# Editing a minibinder against a tail assembly chaperone protein

The target was a tail assembly chaperone protein, possibly a single domain of it.

Target sequence: MKKTYAVKPKTEIELQFEDGKSINITFGAAAIQHLITDFDGGLSEALESEYTELCARIIYSGSVEHEPEMSFDKAKQIVSNLDLETLTSIIEDFTDSLGKEKKAEIKELQKKSMMEFVTKKSI

Starting binder sequence: SKEEKKKVNKLIPLIIHFLLTLIFILPDDDKEFKKIYSKFAKLLSKIISSNKVTEDMIKKLEDILKDLISLFKNVMEKDQ

All structures and binding effects described here were computed, not measured.

## Round 1: F40W

Following F40W, predicted binding was greatly reduced. Phe40, in the binder's second helix, had rested against the target's Leu84, but the variant could not be placed reliably. Tryptophan is also hydrophobic, so its extra bulk was the likely problem. The starting design remained the reference.

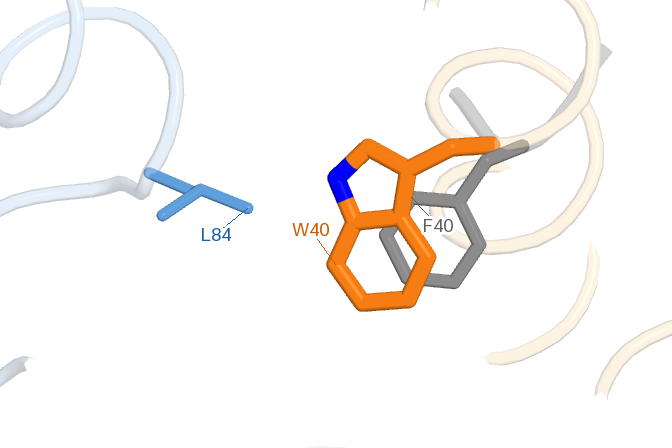
F40W beside the target's Leu84, with the old side chain gray, the new one orange and target residues blue. Only one of the repeated predictions is pictured each time, with dashes for its possible hydrogen bonds; the description keeps to bonds found in a majority of the models.

## Round 2: L20W

Modelled binding, given L20W, dropped, and the edit was discarded. Leu20, in the first helix, had touched the target's Tyr51, Leu87 and Thr88. Tryptophan reached Cys55, Leu84 and Ile91 as well and hydrogen-bonded to Thr88, while the binder's Ile23 lost Thr88. The large ring may have crowded its neighbours despite its wider reach.

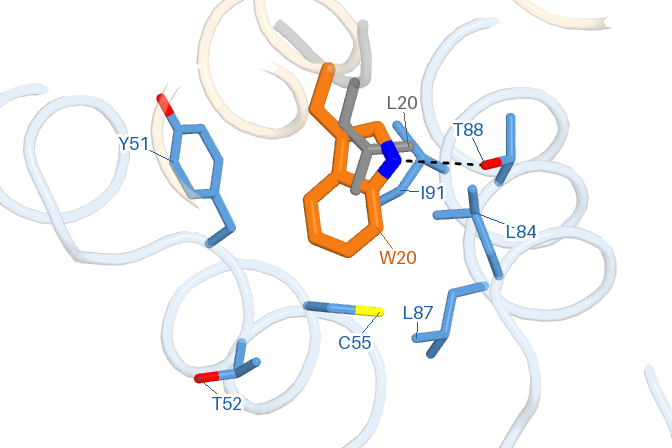
L20W among target residues including Tyr51, Cys55, Leu87 and Thr88.

## Round 3: F72S

The F72S variant's predicted affinity was far below the reference's. Phe72, in the third helix, had lain against the target's Met114, Met115 and Val118. With serine, no dependable complex emerged, probably because a small polar side chain could not cover this hydrophobic patch.

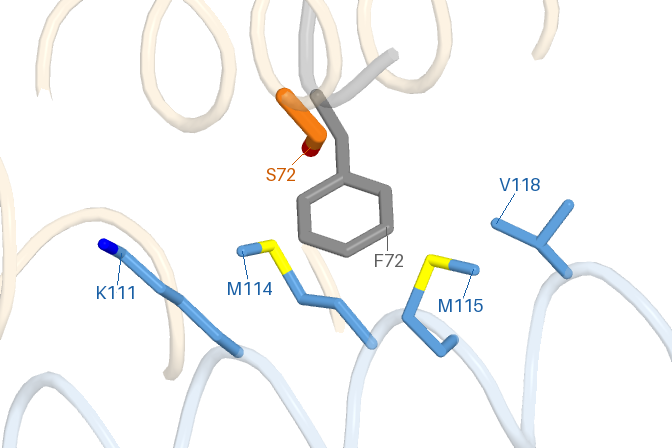
F72S with the target's Lys111, Met114, Met115 and Val118.

## Round 4: H17Y

After H17Y, computed binding was sharply reduced. His17, in the first helix, had touched the target's Glu50 and Tyr51 and hydrogen-bonded to the Tyr51 backbone. The variant's placement was uncertain, suggesting that tyrosine could not reproduce the compact imidazole's polar fit.

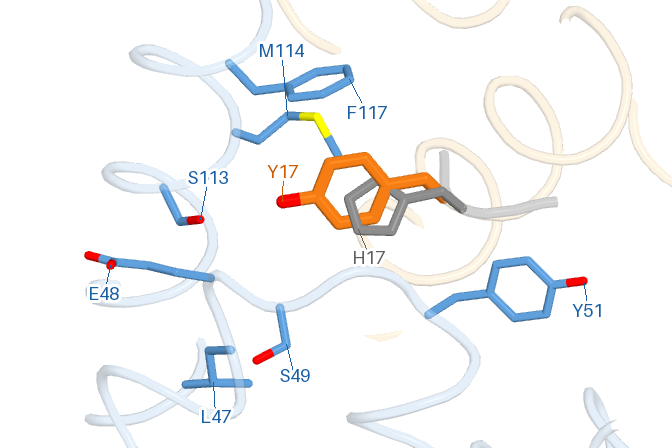
H17Y laid onto the earlier design's pose, near target residues including Ser49, Tyr51 and Phe117.

## Round 5: K10E

With K10E, predicted binding rose. Neither lysine nor glutamate at this first-helix position touched the target consistently, so the contacts did not explain the gain. The variant became the reference.

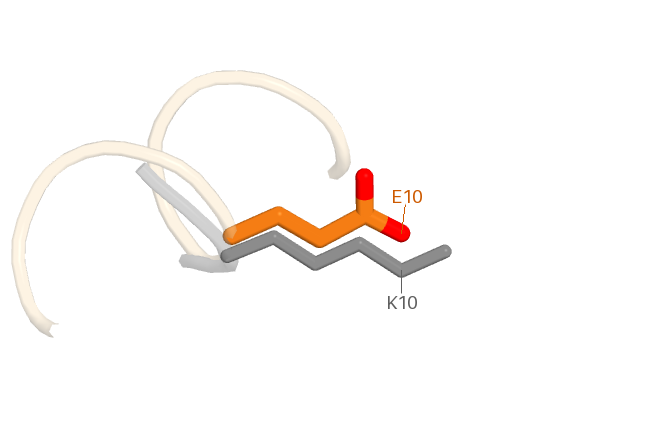
K10E, with no target residue close enough to be drawn.

## Round 6: L20F+Y37L+L44P

The L20F+Y37L+L44P variant's modelled affinity was lower than the reference's. Phe20 added the target's Cys55, Leu84 and Ile91 to leucine's contacts. In the second helix, Leu37 still touched the target's Thr88 but lacked tyrosine's hydrogen bond to it and its contact with Leu84. Pro44 gave up a marginal Leu84 contact and may have distorted the helix.

The binder's His17 also lost its backbone hydrogen bond, while its Lys34 gained a salt bridge to the target's Glu92. No single edit could be blamed, and none was kept.

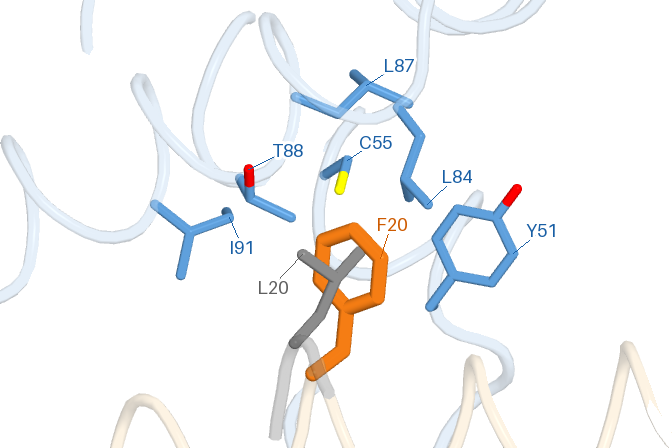
L20F with the target's Tyr51, Cys55, Leu84, Leu87, Thr88 and Ile91.

## Round 7: I16W

Following I16W, predicted binding was much weaker. Ile16, in the first helix, had contacted the target's Tyr51 and Leu84. The variant found no convincing position on the target, perhaps because the indole was too large for that space.

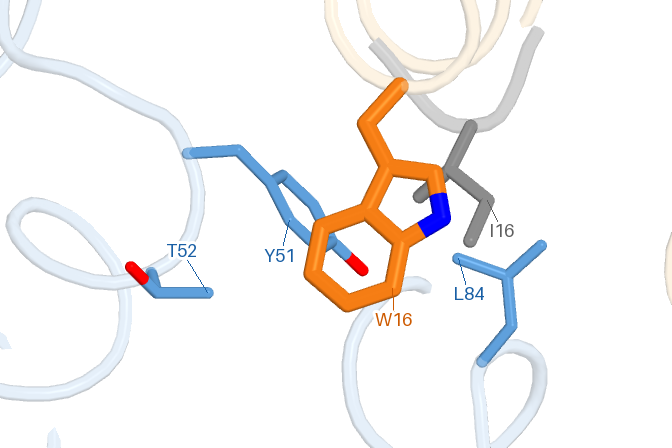
I16W with the target's Tyr51, Thr52 and Leu84.

## Round 8: A41I

Computed binding, given A41I, stayed about level. Ala41, in the second helix, had made no lasting target contact. Isoleucine reached the target's Leu84, as now did the binder's Leu20. Leu84 may already have been adequately covered, and the edit was not kept.

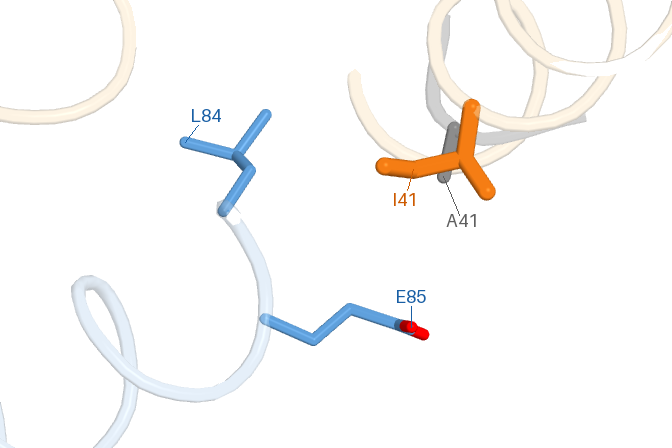
A41I beside the target's Leu84 and Glu85.

## Round 9: F72Y

The F72Y variant's expected affinity was far lower than the reference's, and its position on the target was unresolved. Tyrosine added only a hydroxyl to the ring that had met the target's Met114, Met115 and Val118. Together with the serine result, this suggested that the site needed both bulk and nonpolar character.

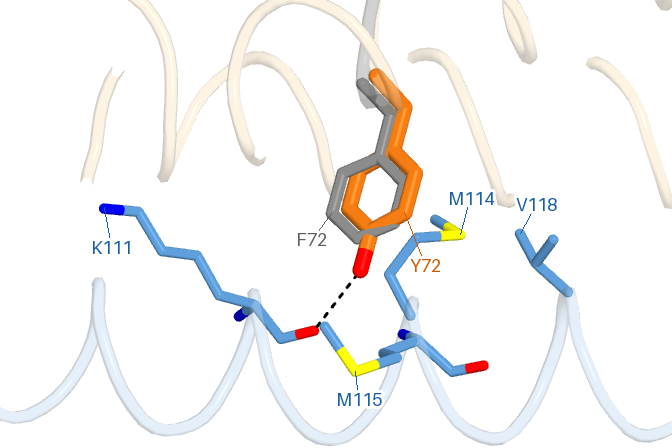
F72Y with the target's Lys111, Met114, Met115 and Val118.

## Round 10: I25D

After I25D, modelled binding was greatly reduced, with no trustworthy complex. Ile25, in the first helix, had lain against the target's Gln110, Lys111 and Met114. Although aspartate might seem a partner for lysine, this position probably needed nonpolar contact with the carbon portions of those side chains.

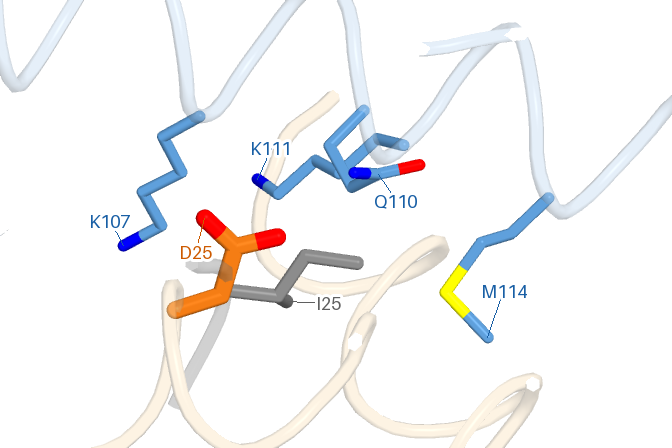
I25D laid onto the earlier design's pose, with the target's Lys107, Gln110, Lys111 and Met114.

## Round 11: F24A+L44A+F72R

Predicted binding, given F24A+L44A+F72R, dropped steeply, and the variant could not be placed. Phe24, in the first helix, had nestled among the target's Leu54, Ile91, Phe94, Thr95, Ile106 and Gln110, a pocket that alanine would leave largely empty. Leu44 had only grazed the target's Leu84, while Arg72 would bring charge to the methionine patch. Either aromatic loss could have been costly, but their effects were not separated.

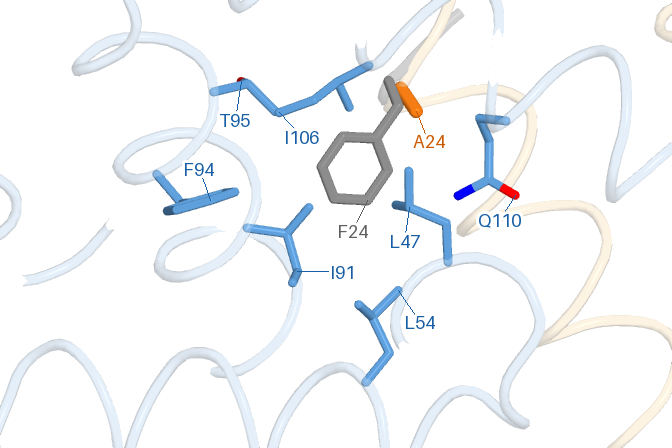
F24A laid onto the earlier design's pose, among target residues including Leu54, Ile91, Phe94 and Ile106.

## Round 12: F18D+L20V+D28E

The F18D+L20V+D28E variant's computed affinity was far below the reference's, and no reliable binding arrangement appeared. Phe18, in the first helix, had covered the target's Met114, Phe117 and Val118, an unfavorable setting for a carboxylate. Valine shortened the side chain at position 20, and Glu28 preserved a negative loop charge that had sat near the target's Asp96. F18D was the chemical suspect, though it was not tested alone.

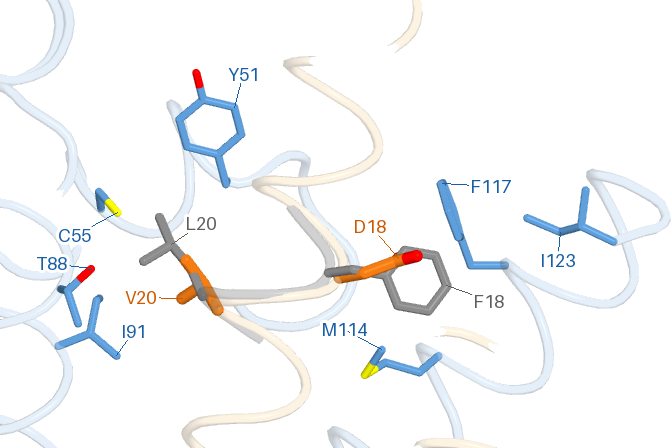
L20V and F18D laid onto the earlier design's pose, with target residues including Tyr51, Cys55, Met114 and Phe117.

## Round 13: H17F

Following H17F, predicted binding was much reduced, and the complex was poorly defined. Phenylalanine retained a ring but could not make histidine's hydrogen bond to the target's Tyr51 backbone. As with tyrosine, aromatic character alone seemed insufficient.

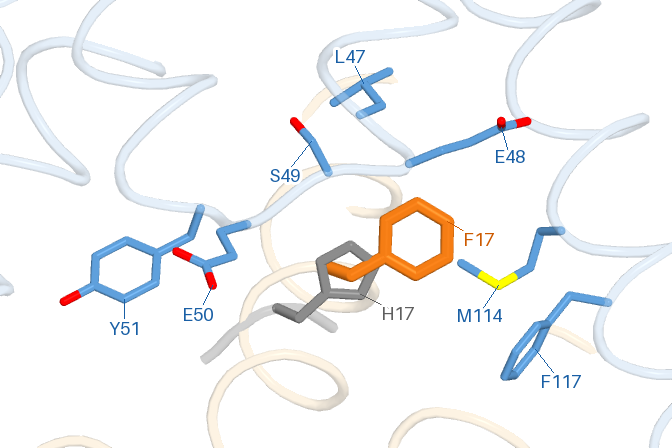
H17F near target residues including Glu50, Tyr51 and Phe117.

## Round 14: L20V

Given L20V alone, modelled binding rose, and the variant became the reference. Valine kept the target's Tyr51 and exchanged Leu87 and Thr88 for Cys55 and Ile91. The binder's Leu44 settled against the target's Leu84 as its Ile16 lost that contact.

A smaller side chain may have let the helix sit more comfortably, consistent with the losses in variants carrying large rings here. The decline in round 12 therefore probably involved the accompanying edits.

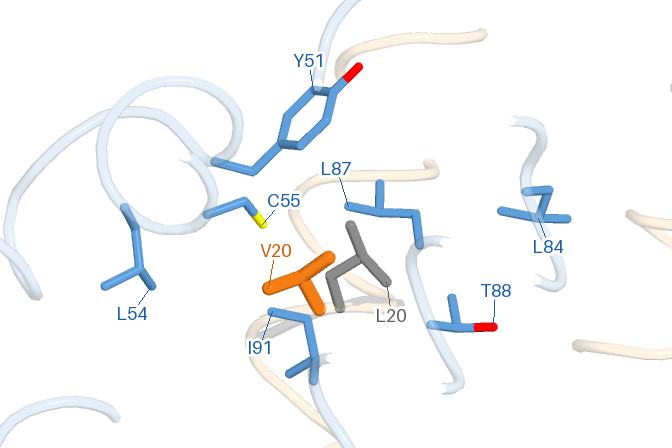
L20V among target residues including Tyr51, Cys55, Leu87 and Ile91.

## Round 15: E55K

The E55K variant's predicted affinity was far lower than the reference's, and its placement was doubtful. Glu55, in the binder's third helix, had no persistent target contact, so the interface offered no explanation for the cost of reversing its charge.

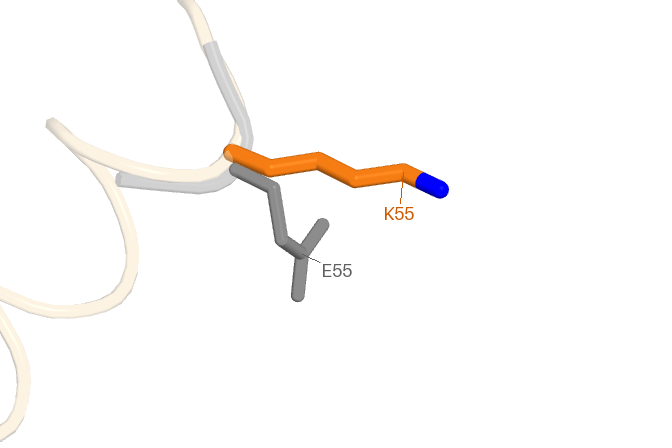
E55K laid onto the earlier design's pose, with no target residue close enough to be drawn.

## Round 16: H17F

Following H17F, now on the Val20 reference, computed binding was greatly reduced. This time the complex could be examined. Phe17 kept histidine's contact with the target's Phe117 and gained Met114, but lost Glu50, Tyr51 and the backbone hydrogen bond. Hydrophobic contact apparently could not replace that polar anchor.

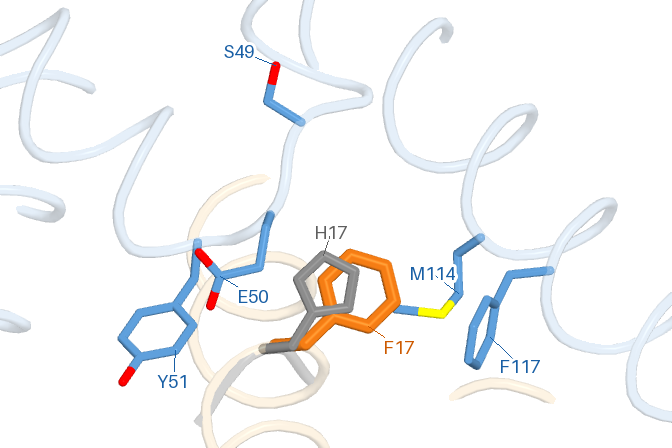
H17F with the target's Ser49, Glu50, Tyr51, Met114 and Phe117.

## Round 17: I25T+A41L+K73E

Predicted binding, given I25T+A41L+K73E, fell sharply, leaving no credible complex. Threonine offered less nonpolar surface than Ile25 had presented to the target's Gln110 and Lys111. Leucine enlarged a residue that had just brushed the target's Leu84. In the third helix, glutamate removed the lysine that had hydrogen-bonded to the backbone of the target's terminal Ile123. The individual costs remained unknown.

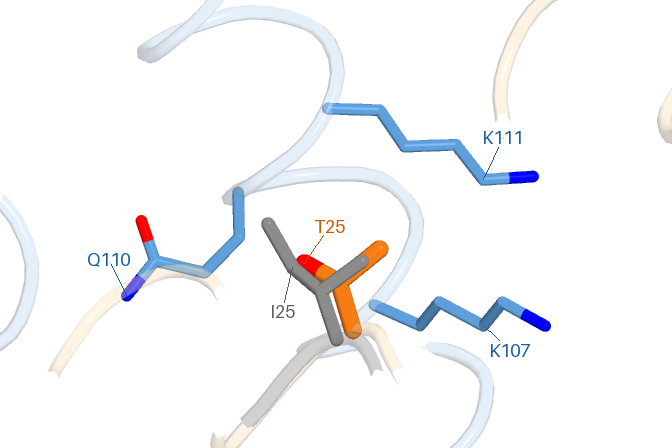
I25T with the target's Lys107, Gln110 and Lys111.

## Round 18: P13N+T21G+L65F

The P13N+T21G+L65F variant's modelled affinity was higher than the reference's, and all three edits were carried forward. In the first helix, Asn13 only skimmed the target's Tyr51, as proline had. Gly21 retained little of threonine's contact with the target's Gln110 and Met114, while the binder's Leu22 gained Met114. In the third helix, Phe65 reached the target's Ile123, which leucine had not steadily touched.

Removing a helical proline, making room at position 21 and adding a hydrophobic contact were all plausible contributions, but none was isolated.

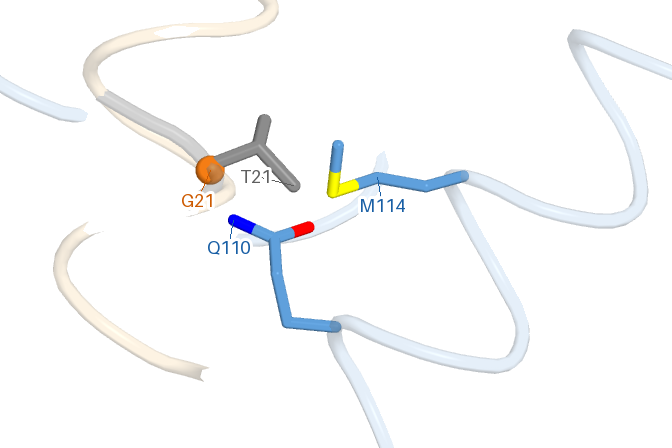
T21G beside the target's Gln110 and Met114.

## Round 19: Y37K

Following Y37K, predicted binding was reduced, and the edit was rejected. Lysine formed a salt bridge with the target's Glu92 but gave up tyrosine's contacts with Leu84 and Thr88, including the hydrogen bond. The charge pair apparently did not repay those losses.

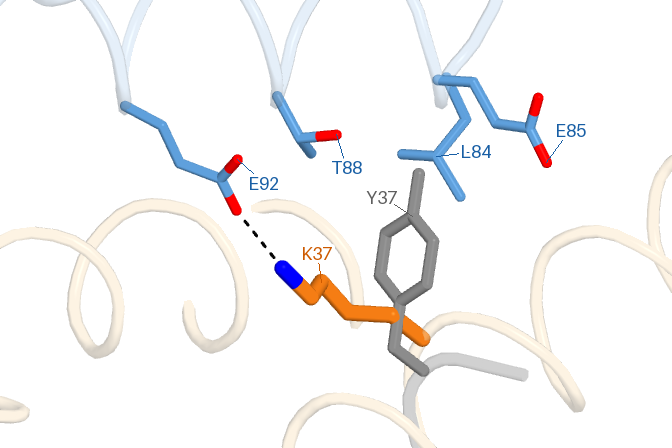
Y37K with the target's Leu84, Glu85, Thr88 and Glu92.

## The resulting design

The best design carried K10E+P13N+L20V+T21G+L65F. It was predicted to bind far better than the starting design, with a confidently modelled interface.

Final binder sequence: SKEEKKKVNELINLIIHFLVGLIFILPDDDKEFKKIYSKFAKLLSKIISSNKVTEDMIKKLEDIFKDLISLFKNVMEKDQ

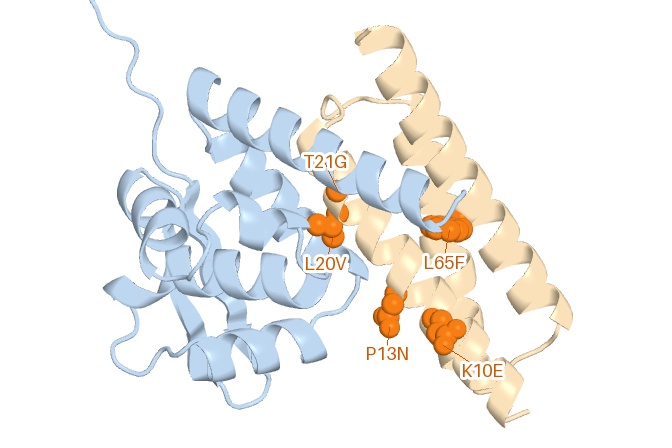
The whole final complex, with the target pale blue, the binder pale orange and side chains that differ from the start as orange spheres.

## What the predictions favored

The predictions favored a largely hydrophobic interface with closely matched side-chain sizes. The binder's Phe24 occupied the pocket around the target's Leu54, Ile91 and Phe94, while its Phe18 and Phe72 covered the patch around the target's Met114 and Val118. The evidence for phenylalanine was strongest at position 72, since positions 18 and 24 were changed only in combinations.

Near the target's Tyr51, the binder did best with histidine at 17, isoleucine at 16 and a small valine at 20. It also favored nonpolar Ile25 against the target's Gln110 and Lys111, Phe40 against Leu84, and Tyr37 for both packing and hydrogen bonding at Thr88. Asn13, Gly21 and Phe65 were supported only as a group. Away from the interface, glutamate was preferred to lysine at binder positions 10 and 55, for reasons the contacts did not reveal.

The changes to avoid were tryptophan at 16, 20 or 40, larger rings in place of His17, polar side chains at 25 or 72, and trading Tyr37 for a salt bridge. Additional contacts alone did not ensure better predicted binding.